Designing a nanobody against a Leptospira RND transporter

The target is an RND transporter permease of the HAE1/HME family from Leptospira interrogans, possibly a single domain of it.

Target sequence: MKDVPIDAVPDITNTQVIVIAKTGSLDPEQVEKVVTFPLETELMGMPNLIDVRSVSKFGLSNISLIFKEGTDIYQARSMVLERISSAQEKLPKGISPTIVPNTTGLGEIFFIP

Starting nanobody, numbered sequentially along the chain: QVQLQESGGGLVQAGGSLRLSCAASRSILSIFRVNWYRQPPGMQRELVATITIRDRAIYADSVKGRFTISRDRARNTVYLQMNSLKPEDTGVYYCNARGDPDSPDEPDEYWGQGTQVTVSS

In silico complex, binder last:
């Protein structure tokens, strides 16, 4: 019984950036080792980053980057792109991480991976 | 009920070293992803270092090369070795353990109470 009576839904300025890499037939352990870990290593430490959460599944790496409220989404995406570029050289050939299109719309605020 | 307990904080001169420990009353530190966060005075808490369930370490750019996170599974303890400390490393350091966010069986997240680190110039 932990009800939040007002302002329970965050403002759309609450910024999340999601990075996805399709990895072919790699199993989850291999995805983590050769894709997710190198990506997280390059992504961690960005300004205003408050959390990093990742999932390594068969053929897929998914990294959620959570920035503090008020972070400009386009600045955040630009920083992430720069870090992804740095990580690209450490990833297996043929794997190119991408940023998921902006999902900060109201209906998407409640989508929790 | 799981509780995380940080220790090893204190006052140290710039250039010095400290070793923080995070211990748990249950064996979750042997199987969970473990993170160190720090909160500088008057600032937001920030992620400092992570050790994955496969013992792979990841560091914030500001501490890379100076800090080392490690895990002792037998003792259910995670450490943060902090070398070449700077005044900007001052803050409260928190240990965090996090289960698989997609698993209904292990959705848990645990925080310690924090340990103060003060680096004098």

All structures and outcomes here come from computed predictions, not from measurements.

The first variant changes R to W at position 98, in the binder's CDR3. The arginine forms a salt bridge with target D51 and rests against target R53, despite their shared charge. The variant ranks about level with the start, which is kept. Tryptophan only grazes target R53 and S54, so the salt bridge appears dispensable, or its loss is offset by relief from repulsion.

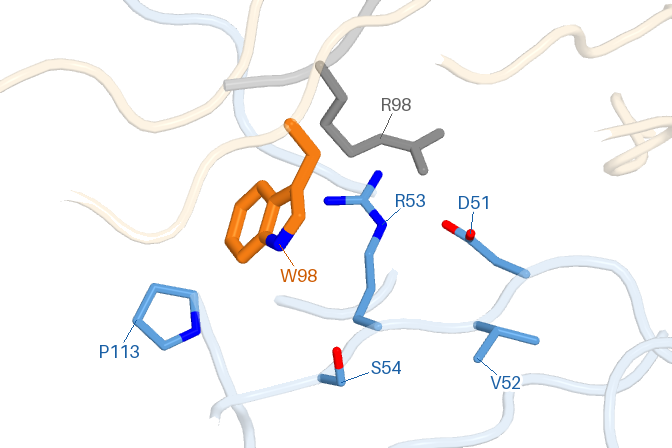
R to W at position 98 near target D51, R53 and S54, with the old side chain gray, the new one orange and target residues blue. Only one of the repeated predictions is pictured each time, with dashes for its possible hydrogen bonds; the text follows the consensus of the predictions, so the two can differ.

Next is Y to L at position 59, a CDR2 residue that just brushes target M44. The ranking hardly moves, and the starting design stays. Leucine makes the same faint contact, suggesting that this position contributes little. Elsewhere, binder P101 and W111 meet target V55 and A8, to no evident benefit.

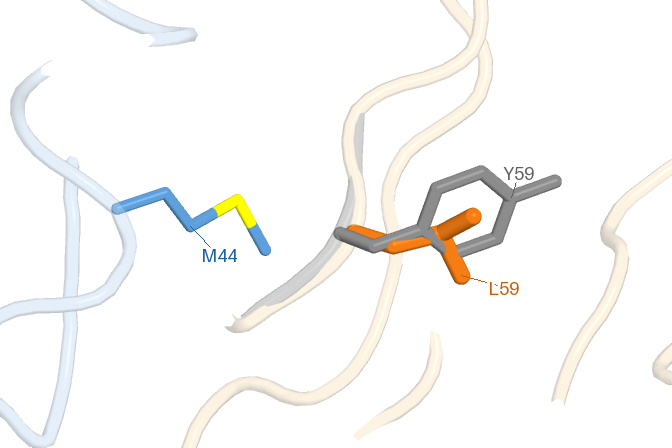
Y to L at position 59 beside target M44, with the old binder overlaid on the new pose.

Another variant puts a negative charge between target D51 and R53, through R to D at position 98. It ranks far lower and is dropped. No reliable pose emerges, so contacts cannot explain the result, though repulsion from target D51 is plausible.

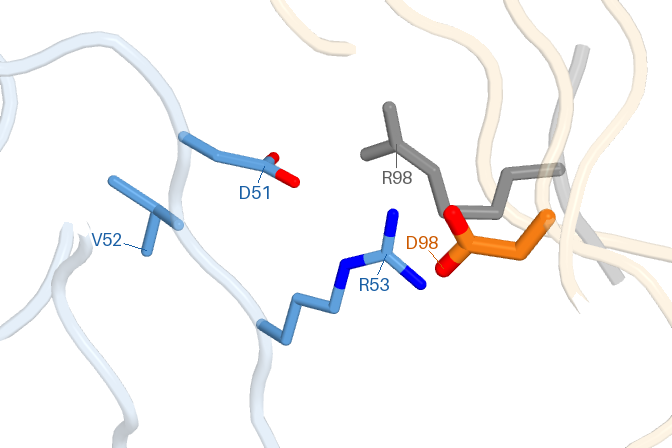
R to D at position 98, with target D51, V52 and R53.

In CDR2, R to Y at position 56 replaces a residue that pairs with target E32 and lies against target K33 and F37. This ranks higher and becomes the best design so far. Tyrosine gives up the salt bridge but keeps the packing. In this setting, a neutral ring may suit the neighboring lysine and phenylalanine better than a positive charge does.

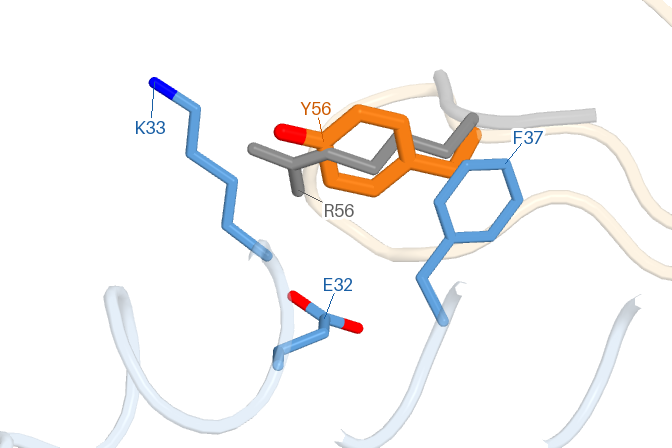
R to Y at position 56, with target E32, K33 and F37.

Two CDR2 mutations then come together: T to S at position 52 and R to Y at position 54. The threonine touches target E32, while the arginine rests on target E29 and forms salt bridges with both glutamates. The pair ranks higher and is carried forward. Serine hydrogen-bonds to target E32, and tyrosine spreads over target P28, E29 and E32, hydrogen-bonding to the E29 backbone. Binder R33 also reaches target E32, while binder R98 and E109 lose their salt bridges. A closer fit against this helix may be responsible, but the gain cannot be assigned to either mutation alone.

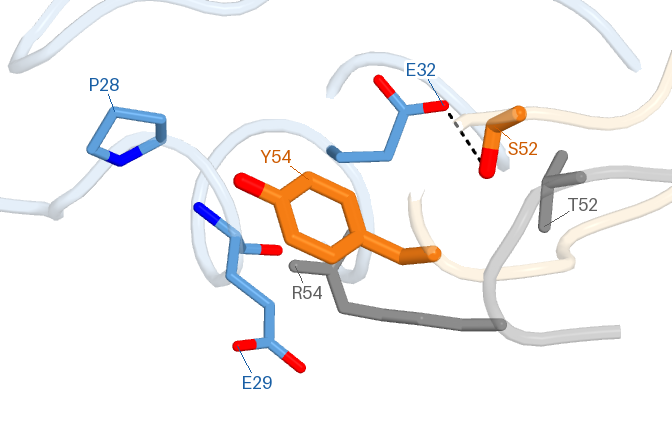
T to S at position 52 and R to Y at position 54, with target P28, E29 and E32.

Binder R98 now lies against target R53 without its bridge to target D51. The mutation R to K at position 98 preserves the charge, yet ranks far lower and is discarded. Lysine scarcely reaches target R53, and binder R33, Q44 and E46 lose contacts elsewhere. Perhaps this site prefers a large, flat group, which arginine and tryptophan both offer, although tryptophan's faint contacts leave that uncertain.

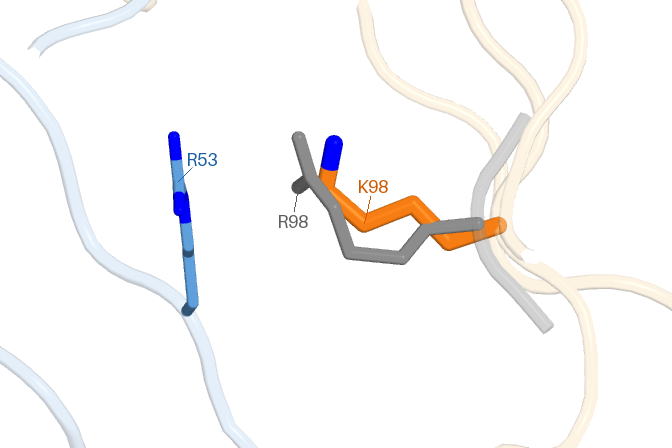
R to K at position 98, beside target R53.

Further along CDR3 comes D to I at position 100, where the aspartate has only a glancing contact with target K57. The variant ranks lower and is not kept. Isoleucine finds no lasting partner and the pose shifts, with binder P101 leaving target V55 and binder D102 losing its salt bridge to target K57. The aspartate may help by shaping the loop for its neighbors.

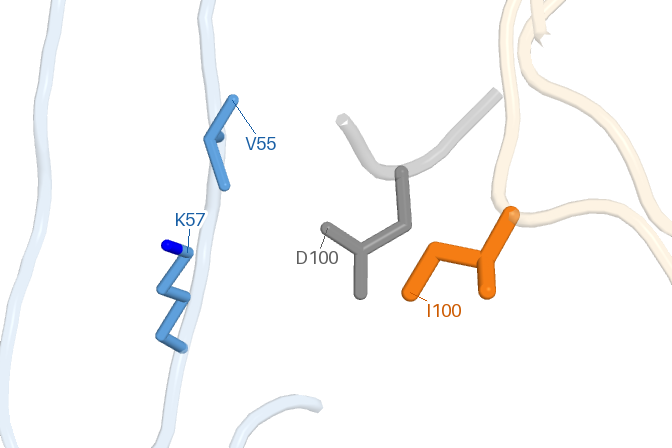
D to I at position 100, with target V55 and K57.

With S to R at position 52, a long, charged side chain replaces the small one that hydrogen-bonds to target E32. The result ranks far lower than the best design so far. Arginine does bridge to target E32 and E40 and hydrogen-bond to target S54, but the pose moves. Binder Y54 comes off target P28, and binder R33 loses target E40. The added bulk probably costs more than the new salt bridges repay.

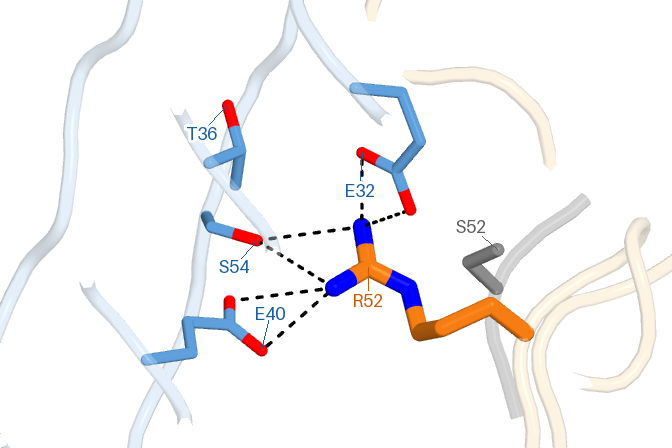
S to R at position 52, with target E32, T36, E40 and S54.

The mutation Y to K at position 54 removes the ring covering target P28, E29 and E32. This variant ranks far lower. Lysine pairs with target E29 but covers neither of the others, and binder S52 and R33 both lose hold of target E32. Even on this acidic patch, a matching charge seems a poor substitute for broad packing.

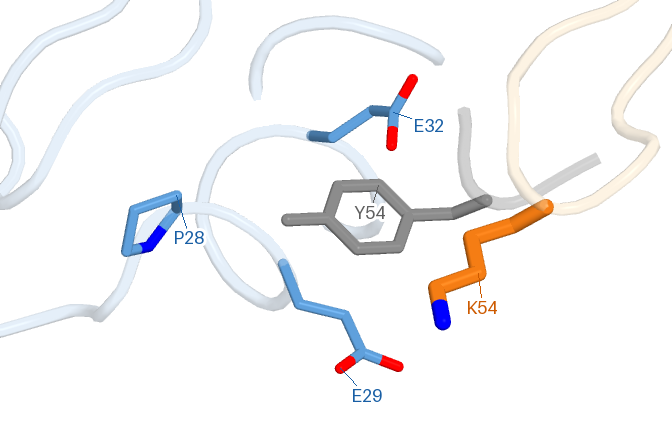
Y to K at position 54, with target P28, E29 and E32.

Back at the aspartate that skims target K57, the next mutation is D to T at position 100. It ranks lower, leaving the best design so far unchanged. Threonine makes no stable contact, and binder P101 and D102 again lose target V55 and K57. Since a polar replacement behaves like a hydrophobic one, aspartate's particular charge or shape probably supports the loop.

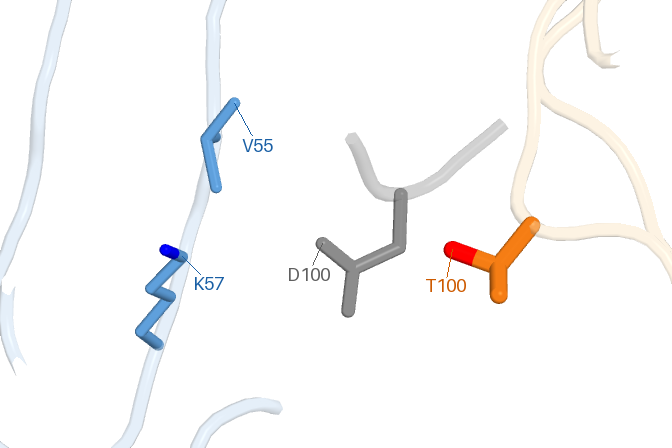
D to T at position 100, with target V55 and K57.

Changing Y to A at position 54 trims the side chain lying across target P28, E29 and E32 to a methyl group. The ranking is far lower. Alanine has no consistent contact with the target, and binder S52 stops packing against target E32. Together with the lysine result, this suggests that the ring itself matters, both for its own contacts and for seating the loop.

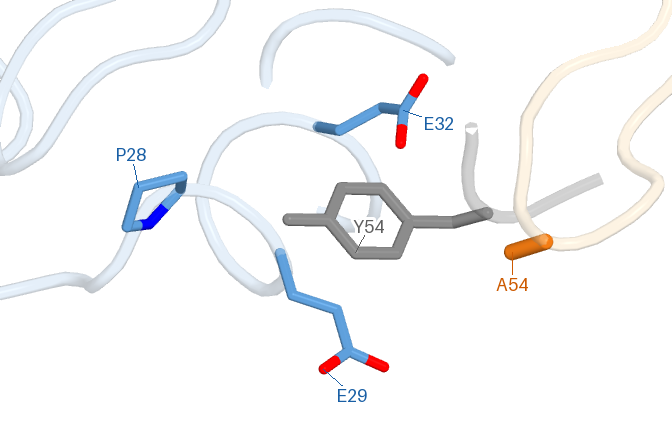
Y to A at position 54, with target P28, E29 and E32.

The following variant has S to Y at position 52, keeping a hydroxyl where serine bonds to target E32 but mounting it on a ring. It ranks far lower and is set aside. The new tyrosine lies against target E32, F37 and E40 and hydrogen-bonds to E40. However, binder Y54 loses target P28, and binder R33 and Y56 lose their contacts with target E32. As with arginine, a large residue here seems to displace its neighbors.

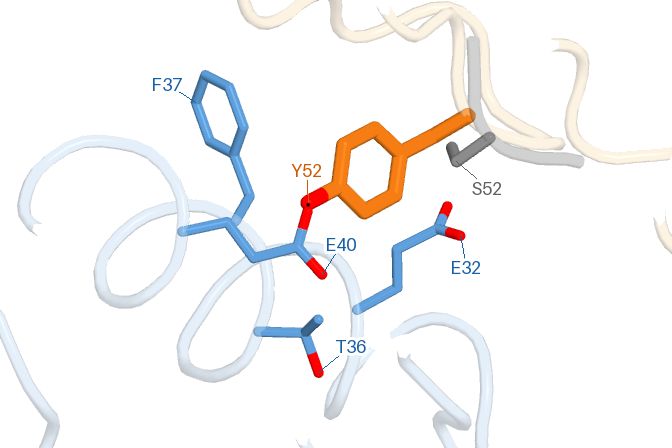
S to Y at position 52, with target E32, T36, F37 and E40.

In CDR1, R to M at position 33 removes a residue that bridges to target E32 and E40 and hydrogen-bonds to target S54. The ranking is essentially unchanged, and arginine is retained. Methionine only brushes target S54, while binder E109 regains its salt bridge with target R53. Either that compensates, or the arginine's bridges are worth less than they appear, as often happens when water competes for charged groups.

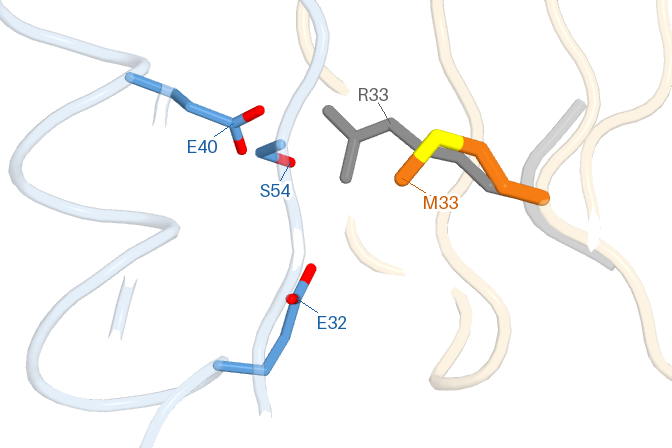
R to M at position 33, with target E32, E40 and S54.

The mutation Y to R at position 56 restores the original residue, replacing a ring that now rests on target E32, K33 and F37. It ranks higher and becomes the best design so far. Arginine keeps the packing on target K33 and F37 and pairs with target E32. Binder Q44 gains a hydrogen bond to target N14, while binder R33 lets go of target E40. Tyrosine was preferred here earlier, so context evidently matters: with arginine gone from binder position 54, there may be more use for a positive charge near target E32.

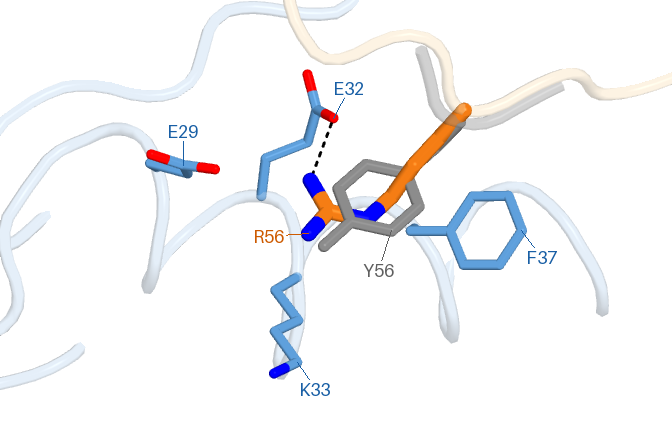
Y to R at position 56, with target E29, E32, K33 and F37.

Nearby in CDR2, I to W at position 58 enlarges a side chain nestled against target F37, E40 and M44. The variant ranks lower, so isoleucine stays. Tryptophan keeps those partners, reaches target E32, and hydrogen-bonds to target E40 and the F37 backbone. Meanwhile, binder R33 switches from target E32 to E40, and binder Q44 loses target N14. The larger ring may disturb the surrounding fit enough to outweigh its added contacts.

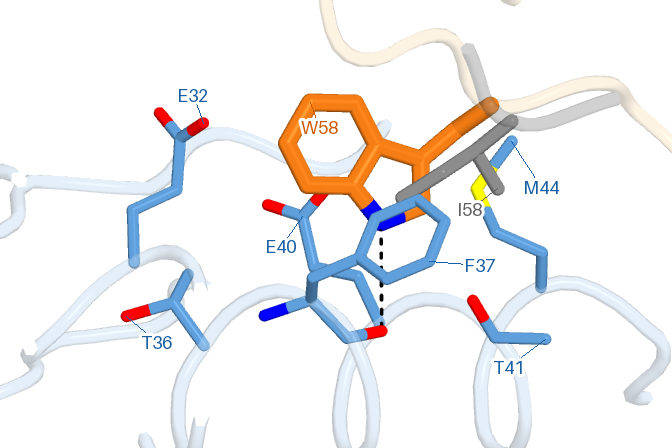
I to W at position 58, with target E32, T36, F37, E40, T41 and M44.

The mutation R to K at position 33 alters the residue that pairs with target E32 and hydrogen-bonds to target S54. It ranks about the same and is not adopted. Lysine drops the salt bridge and hydrogen-bonds to target S54, including its backbone. Like methionine, it suggests that this position tolerates different long side chains.

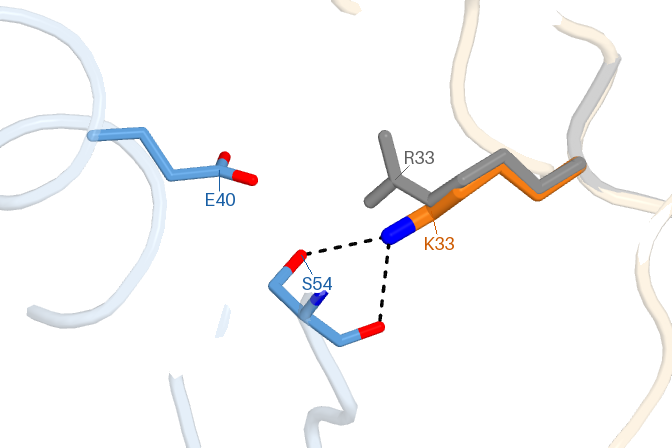
R to K at position 33 near target E40 and S54, with the old binder overlaid on the new pose.

The best design overall is the one with arginine restored at position 56. It differs from the start only by T to S at position 52 and R to Y at position 54, yet ranks far higher and has a confidently predicted interface.

Final sequence: QVQLQESGGGLVQAGGSLRLSCAASRSILSIFRVNWYRQPPGMQRELVATISIYDRAIYADSVKGRFTISRDRARNTVYLQMNSLKPEDTGVYYCNARGDPDSPDEPDEYWGQGTQVTVSS

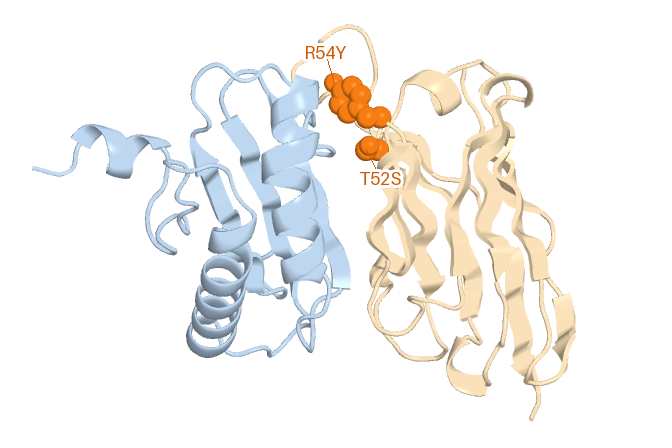
The final complex, with the target pale blue, the binder pale orange and the side chains that differ from the start as orange spheres.

The predictions favor a CDR2 fitted closely to the target's helical face. That means a small residue at binder position 52, with serine bonding to target E32, and tyrosine at 54 lying over target E29 and E32. Alongside that pair, they favor arginine at 56 to bridge to target E32 and pack on K33 and F37, and compact isoleucine at 58 against target F37, E40 and M44. In CDR3, they favor keeping R98 beside target R53, and D100, which appears to hold binder P101 and D102 against target V55 and K57. Framework residues Y37, Q44, E46 and L47 also meet the target around I50 to V52, but are untested, while binder positions 33 and 59 accept the substitutions tried.

The predictions disfavor bulk at binder positions 52 and 58, lysine or alanine at 54, aspartate or lysine at 98, and isoleucine or threonine at 100. On this target, an extra salt bridge or hydrogen bond seems to count for little if it unsettles the residues around it.